The nanobody discussed here covers a mixed surface on a nucleotidyltransferase domain protein from Coriobacteriia. Helices and a neighbouring strand present aromatic and small hydrophobic side chains, with acidic residues among them and on a nearby loop. All structures and binding effects below are computed rather than measured, so they may be mistaken.

Target sequence: MGDTVVSLAQLEDELKRLVGKYHAQAAYLFGSYARSEAHPDSDLDVLIVGGPDFHAPNVFAIAEELHLRFQKPVDVYEIREIERESLFYGSVMRDRLRVAWSKTTPTASPPSGAWDLSSSLMCENTG

Starting nanobody: QVQLQESGGGLVQAGGSLRLSCAAAGRTSRIRYMGWFRQAPGKEREFVGTMRLRVGITYYADSVKGRFIISRDNAKNTVYLQMNSLKPEDTAVYYCAANLTLRPPNGPPDYWGQGTQVTVSS

In silico complex, binder last:
């Protein structure tokens, strides 16, 4: 037995703060924390739904804050950086449906032209 | 708990290509990024590029974007840096670097390799 597992209440509290600070729309857990299967060595796996006001590089700032606060390995994705046809995307979407308390209060409808996944947020490899 | 071993450095003419390799050993399951920094004589280490291993997304410094390509060996904990259209200003010691946490790609890594010299002659 090493360190403890971070409580869901602590994670919810911190993720609510970070969503507000970084202007995201929502944050969800996925992986072992979302499935109630976490052990002390488990990663904190977090999905951010950024929306129109979210600056994409802030996933790194969010990850750093979570790591500093909880001293756990952290992996943070913004939803648009995960390929929708991938097995990973499917797994994340299934798991996140089980993290009810990562919900944020709905705001007024976002402007039309929701976040565009075109090239500005994607890395490219060219051969 | 992680050891990084670079290979593939050498002398190449301007316009040429070179491929570097970095093999990771030890507790590699927690590596979030593997990538490359470089240090020219008299200068500070600068970020070159990195791969977010879980999903394969890559990030590059502007100075190398379009010329350098990071890839990995699916069967091993090895990443590669394919360097094309090399210029004399690419001359540097190239260091493999690994991060166990998700931090800005150009920030300090958790582990460094020993470095491999790349010299681009005009």
């Amino acid at each position: 037995m090493g360190d403890t597992v971070v409580s869901l209440a602590q994670l919810e509290d911190e993720l609510k703060r970070l969503v507000g600070k970084y202007h995201a729309q929502a944050a969800y857990l996925f992986g072992s924390y979302a499935r109630s299967e976490a052990h002390p060595d488990s990663d904190l796996d977090v999905l951010i739904v950024g929306g129109p006001d979210f600056h994409a590089p802030n996933v790194f700032a969010i990850a750093e804050e979570l790591h500093l606060r909880f001293q756990k390995p952290v992996d943070v994705y913004e939803i648009r950086e995960i390929e929708r046809e991938s097995l990973f995307y499917g797994s994340v979407m299934r798991d996140r449906l089980r993290v009810a308390w990562s919900k944020t209060t709905p705001t007024a409808s976002p402007p039309s032209g929701a976040w565009d996944l075109s090239s500005s947020l994607m890395c490219e490899n060219t051969g | 708990q992680v050891q990084l071993q670079e290979s593939g450095g050498g002398l190449v003419q301007a316009g040429g290509s070179l491929r570097l390799s970095c093999a990771a050993a030890g507790r590699t399951s927690r590596i979030r990024y593997m990538g490359w920094f470089r240090q020219a004589p008299g200068k500070e280490r600068e970020f070159v590029g990195t791969m977010r291993l879980r999903v394969g997304i890559t990030y590059y410094a502007d100075s190398v974007k379009g010329r350098f390509i990071i890839s990995r060996d699916n069967a091993k904990n090895t990443v590669y840096l394919q360097m094309n259209s090399l210029k004399p200003e690419d001359t540097a010691v190239y260091y493999c670097a690994a991060n166990l946490t998700l931090r800005p790609p150009n920030g300090p890594p958790d582990y460094w390799g020993q470095g491999t010299q790349v010299t681009v002659s005009s």

Numbering runs sequentially along each chain and follows no antibody scheme. Replacements are always in the binder, and each candidate is built on the current lead and compared with it.

In the starting model, binder Arg30 and Arg32 in CDR1 pair with target Asp43. In CDR2, Arg52 forms salt bridges to target Asp75 and Glu81, while Val55 rests on target Tyr77 and Phe88. CDR3 lays Leu102, Pro104 and Pro105 against target Phe60.

With T58I, computed binding is essentially unchanged. Thr58 in CDR2 only grazes target Cys123 and Glu124, whereas isoleucine lies against target Thr126 and shares a backbone hydrogen bond with Glu124. These contacts bring no evident benefit, and the starting design remains the current lead.

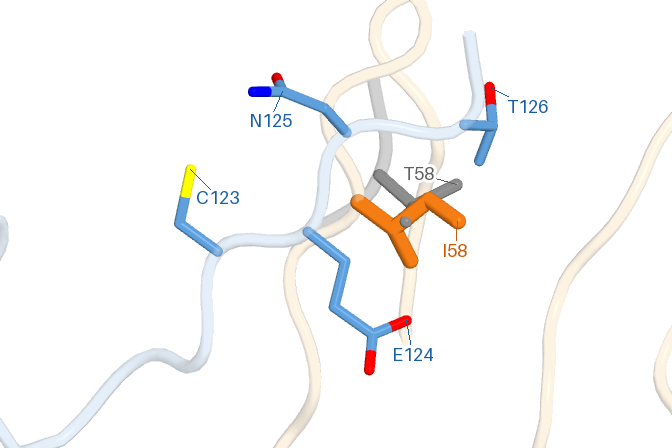
T58I near target Cys123, Glu124 and Thr126, with the old side chain gray, the new one orange and target residues blue. The close-ups each come from a single predicted structure, whose polar contacts are dashed; some don't hold up in repeat predictions, and the text doesn't count them.

R32K/I57K is superior by the score and becomes the current lead. Lys32 keeps the salt bridge to target Asp43 and adds one to Asp75, while Lys57 lies against target Glu81 as isoleucine did. The binder shifts, bringing its Tyr59 onto target Ala56 and Pro57, although its Arg30 and Arg54 give up salt bridges. Lysines plausibly suit these acidic surroundings, but neither replacement can be credited alone.

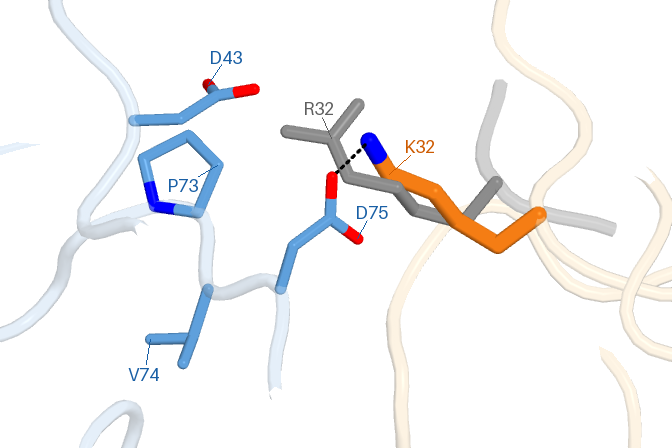
R32K beside target Asp43, Val74 and Asp75.

Y33V sends computed binding sharply up, and it is carried forward. Tyr33 in CDR1 touches target Phe60, yet valine makes no lasting target contact, so the contacts do not explain the gain. The pose moves, and one possibility is that removing a bulky ring lets the loops settle better.

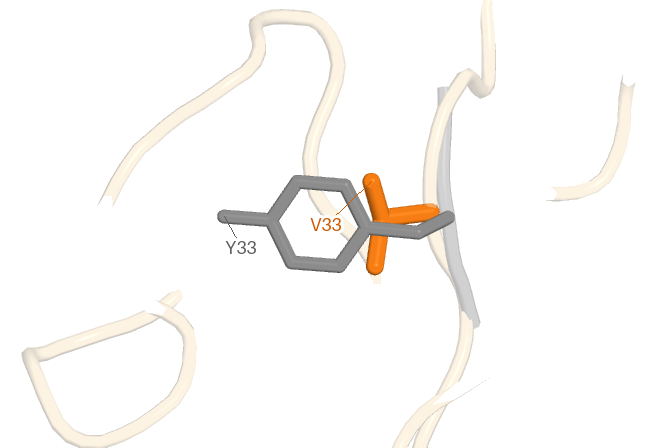
Y33V, with the old binder laid onto the new pose and no target residue close enough to draw.

For L102N/P105L, computed binding goes a long way down. Leu102 sits among target Phe60, Ala63, Asp75 and Val76. Asparagine hydrogen-bonds to target Asp75 and Tyr77 but abandons the hydrophobic contacts. Leu105 keeps proline's contact with target Phe60 and loses the one with Trp115. Lost nonpolar burial is a likely cost, though the pair cannot be separated, and both are dropped.

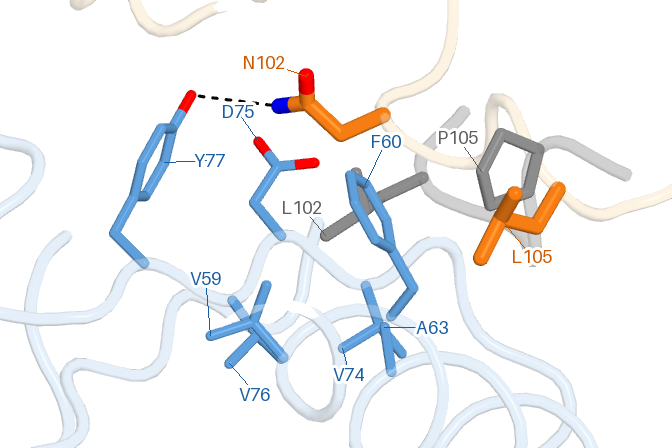
L102N/P105L around target Phe60, Ala63, Asp75 and Tyr77.

Y59L/L102Q/R103S is far inferior by the score and is discarded. Binder Tyr59 covers target Ala56, Pro57 and Phe60 and hydrogen-bonds to Glu81. Leucine, with no ring or hydroxyl, retains only Pro57. Gln102 trades hydrophobic packing for hydrogen bonds to target Val76 and Tyr77, and Ser103, like the arginine before it, hardly meets the target. Again a polar amide at 102 accompanies a loss, but the other replacements may share the blame.

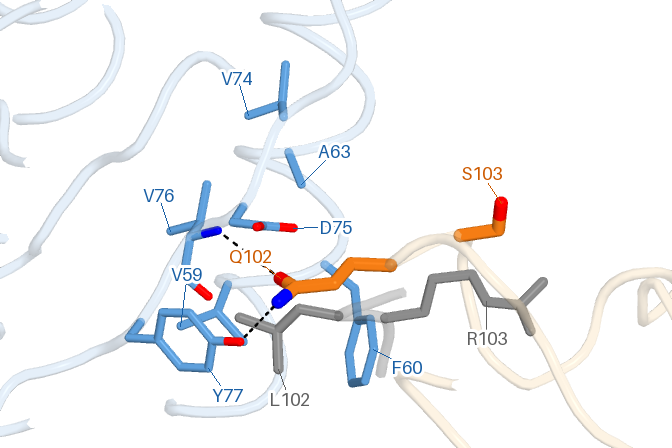
L102Q and R103S near target Phe60, Val76 and Tyr77.

Computed binding goes steeply down with R52K/Y59T/P104R, so the current lead stays. Arg52 lies on target Phe60 and Tyr77, hydrogen-bonds to the Val76 backbone and pairs with Glu81. Lysine preserves only the salt bridge. Thr59 and Arg104 find no stable partners, where Pro104 had touched target Glu64. The binder also adopts a different pose, making individual effects hard to read.

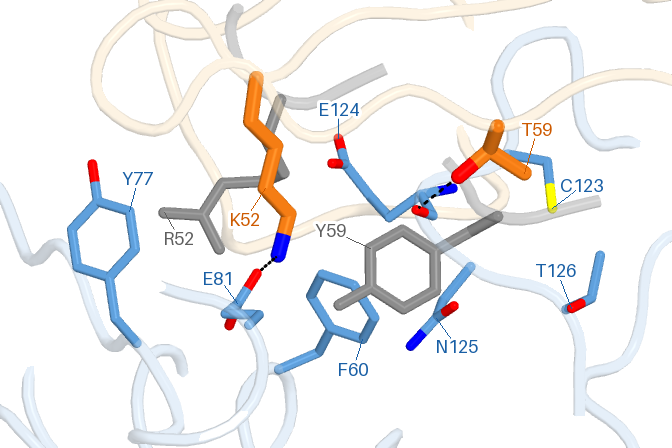
R52K and Y59T with target Phe60, Tyr77, Glu81 and the stretch from Cys123 to Thr126.

Y59I/R103E scores as greatly inferior and is set aside. No reliable pose emerges, so the new contacts are unknown. Isoleucine cannot supply the ring or hydroxyl of binder Tyr59, and Glu103 would put negative charge near target Glu64. Either could matter.

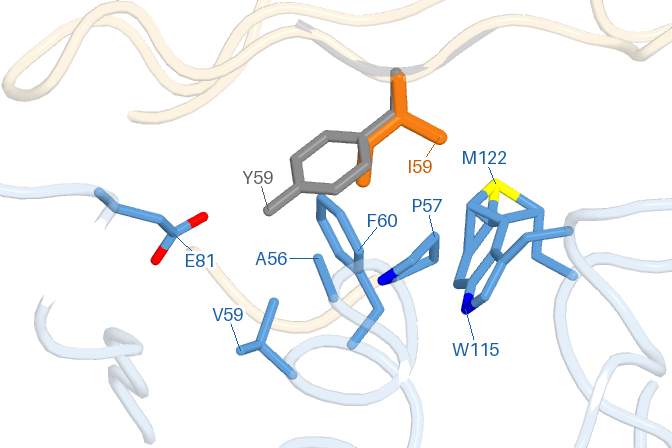
Y59I laid onto the earlier design's pose, near target Ala56, Pro57, Phe60 and Glu81.

L102W takes computed binding down, and leucine stays. Tryptophan still meets target Phe60 and Ala63, but in a shifted pose it touches Val74 instead of Asp75 and Val76. Since this replacement comes alone, it suggests that hydrophobicity is not enough here: the large, flat ring probably fits less well than leucine.

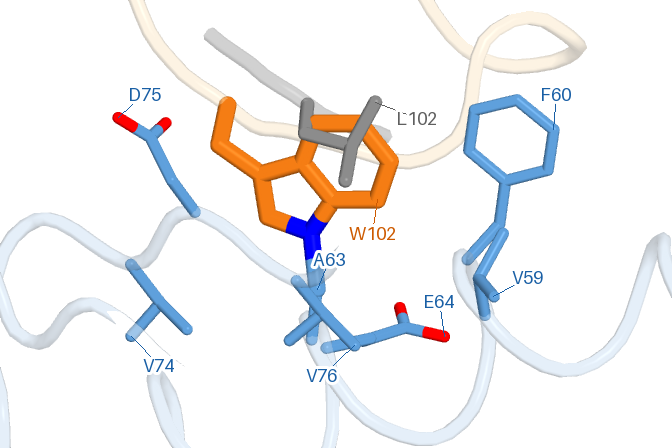
L102W among target Phe60, Ala63, Val74 and Val76.

K32R/L102I comes out about level by the score, leaving the current lead in place. Arg32 keeps the salt bridge to target Asp75 but not to Asp43. Ile102 holds on to target Phe60, Ala63 and Asp75, and exchanges Val76 for Val59. Both replacements conserve the chemistry and appear tolerated, unless their effects cancel.

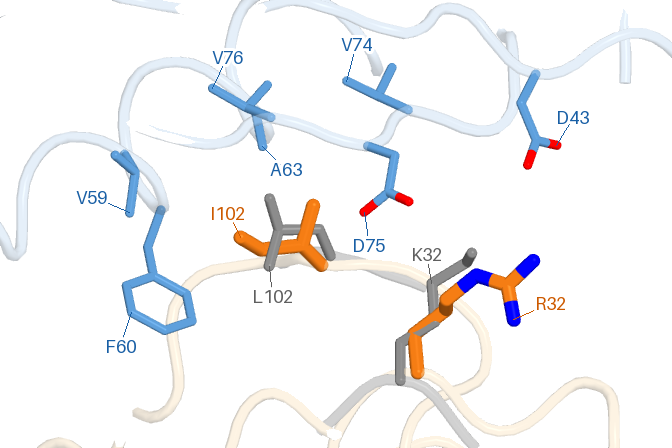
K32R/L102I with target Asp43, Val59, Phe60 and Asp75.

Under L102A, computed binding goes down, and the candidate is not kept. Alanine's methyl group reaches only target Phe60. The binder shifts so that its Arg52 packs against target Glu81 and its Pro104 against Phe60, without making up the deficit. Together with the tryptophan result, this points to a preference for a medium-sized side chain.

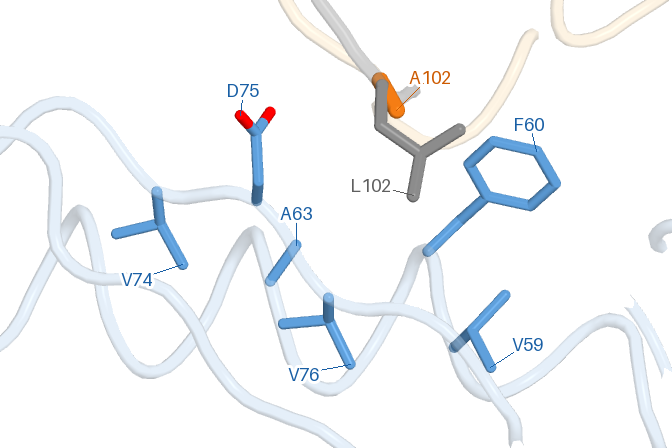
L102A facing target Phe60, Ala63 and Val76.

R103W is inferior by a wide margin in the score and is rejected. Arg103 in CDR3 merely brushes target Phe60 and Glu64, yet with tryptophan the complex cannot be modelled confidently. Such light contacts do not account for the result. Arginine may help through its charge or through the shape of the loop.

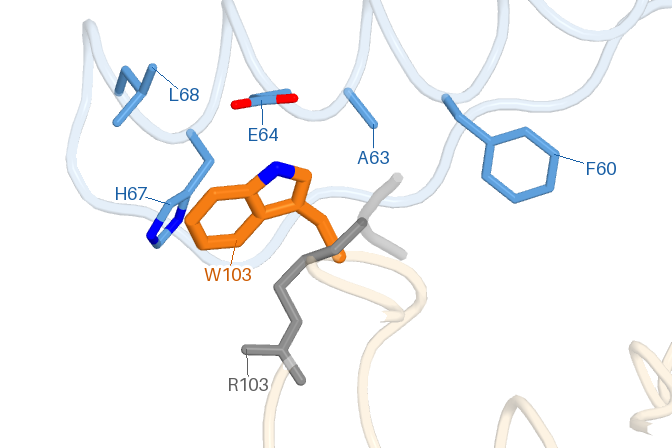
R103W near target Phe60, Glu64, His67 and Leu68.

R52G drives computed binding far down, so arginine is retained. Here too there is no trustworthy pose. Glycine removes a side chain that offers charge to target Glu81, a hydrogen bond to the Val76 backbone and packing against aromatic rings, and it may also loosen CDR2. This single replacement is good evidence that the model depends on Arg52.

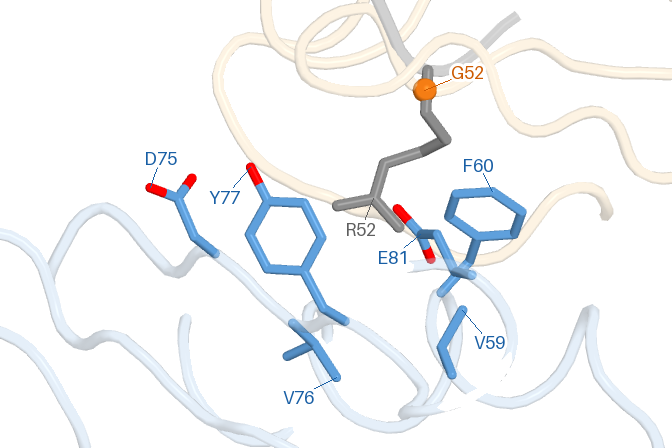
R52G opposite target Phe60, Val76, Tyr77 and Glu81.

The candidate V55N/P104N/P105V is inferior by the score and goes no further. Val55 nestles against target Tyr77, Glu81, Ile82 and Phe88, whereas asparagine keeps Tyr77 and hydrogen-bonds to the Glu81 backbone. Asn104 gains a backbone hydrogen bond with target Glu64, and Val105 keeps target Phe60 but loses Trp115. Binder Lys32 also lets go of target Asp75. The new polar bonds may not repay the lost packing, though no one replacement is isolated.

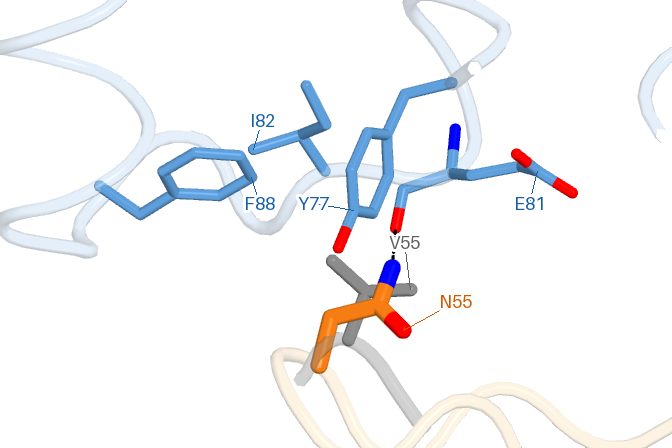
V55N beside target Tyr77, Glu81, Ile82 and Phe88.

With P104Y, computed binding goes up substantially, giving a new current lead. Proline touches target Glu64, while tyrosine spreads across target Phe60, Ala61 and Met122. The broad ring probably covers hydrophobic surface that proline leaves exposed. The accompanying shift also restores the hold of binder Arg30 on target Asp41 and Asp43, although binder Lys32 loses its salt bridge to Asp75.

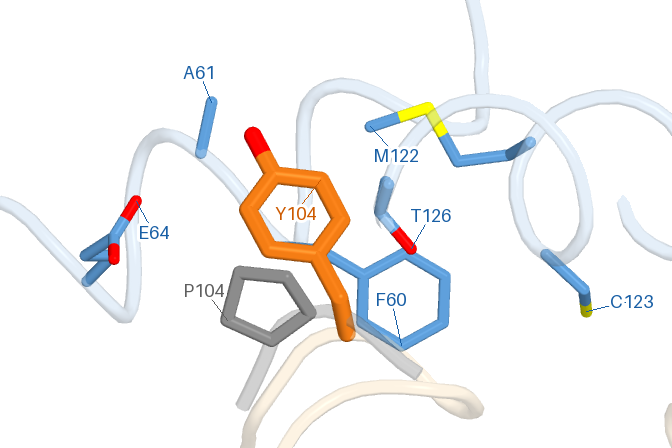
P104Y with target Phe60, Ala61, Glu64 and Met122.

V33T/V55I/N106G proves superior by the score, and all three replacements are adopted. Ile55 rests on target Tyr77 and Phe88 just as valine does, and positions 33 and 106 have no persistent target contact before or after. The contacts leave this gain unexplained. Fuller packing by isoleucine or extra CDR3 freedom from glycine are only guesses.

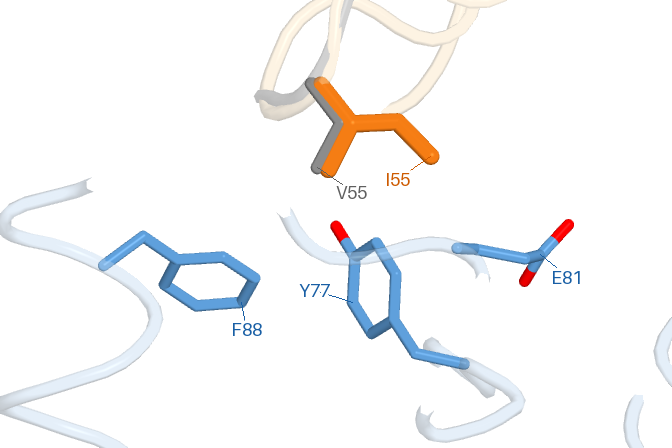
V55I next to target Tyr77, Glu81 and Phe88.

R52K/L102A brings computed binding down heavily, and the current lead holds. Lys52 retains the links to target Val76, Tyr77 and Glu81 and touches Phe60, but loses the salt bridge to Asp75. Arginine's wider guanidinium group is presumably better at spanning both acids. Ala102 keeps its backbone hydrogen bond with target Val74 while giving up leucine's packing, and binder Lys57 loses its salt bridge to target Glu81. L102A was already unfavorable alone, so lysine's share is uncertain.

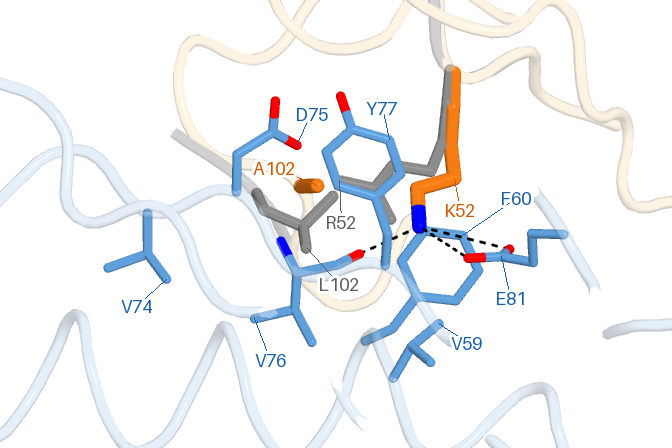
R52K/L102A, with the old binder laid onto the new pose, near target Phe60, Asp75, Val76 and Glu81.

The best design overall is the one produced by V33T/V55I/N106G, which differs from the start by R32K/Y33T/V55I/I57K/P104Y/N106G. It is far superior to the start by the score, and its interface is predicted with confidence.

Final nanobody: QVQLQESGGGLVQAGGSLRLSCAAAGRTSRIKTMGWFRQAPGKEREFVGTMRLRIGKTYYADSVKGRFIISRDNAKNTVYLQMNSLKPEDTAVYYCAANLTLRYPGGPPDYWGQGTQVTVSS

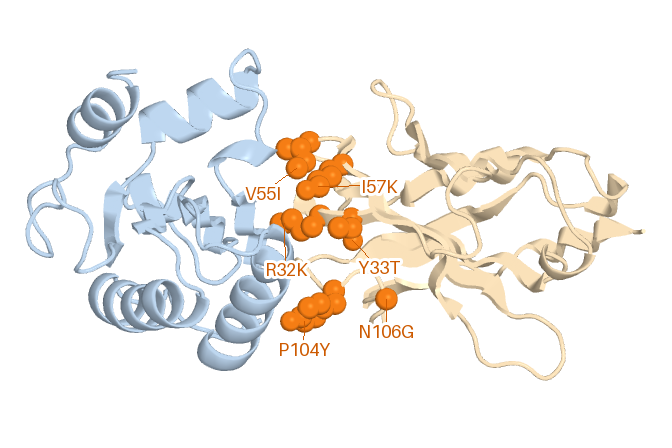
The whole final complex, with the target pale blue, the binder pale orange and side chains that differ from the start as orange spheres.

For this target, the predictions favor hydrophobic cover around Phe60, flanked by positive charge. On the binder, that means a medium aliphatic residue at 102, leucine or possibly isoleucine, and tyrosine at 104, with Pro105 alongside. Tyr59 also looks worth keeping, although it was only replaced in combinations. Arg52 serves target Asp75, Val76 and Glu81 together, supported by Lys57 at Glu81, while Arg30 and Lys32 meet target Asp43. Valine or isoleucine at 55 suits target Tyr77 and Phe88. For less clear reasons, the models also prefer a small residue at 33 and arginine at 103.

The predictions argue against alanine or tryptophan at 102, tryptophan at 103 and stripping away the Arg52 side chain. They also disfavor combinations that exchange hydrophobic packing at 55 or 102 for polar amides, even when new hydrogen bonds appear.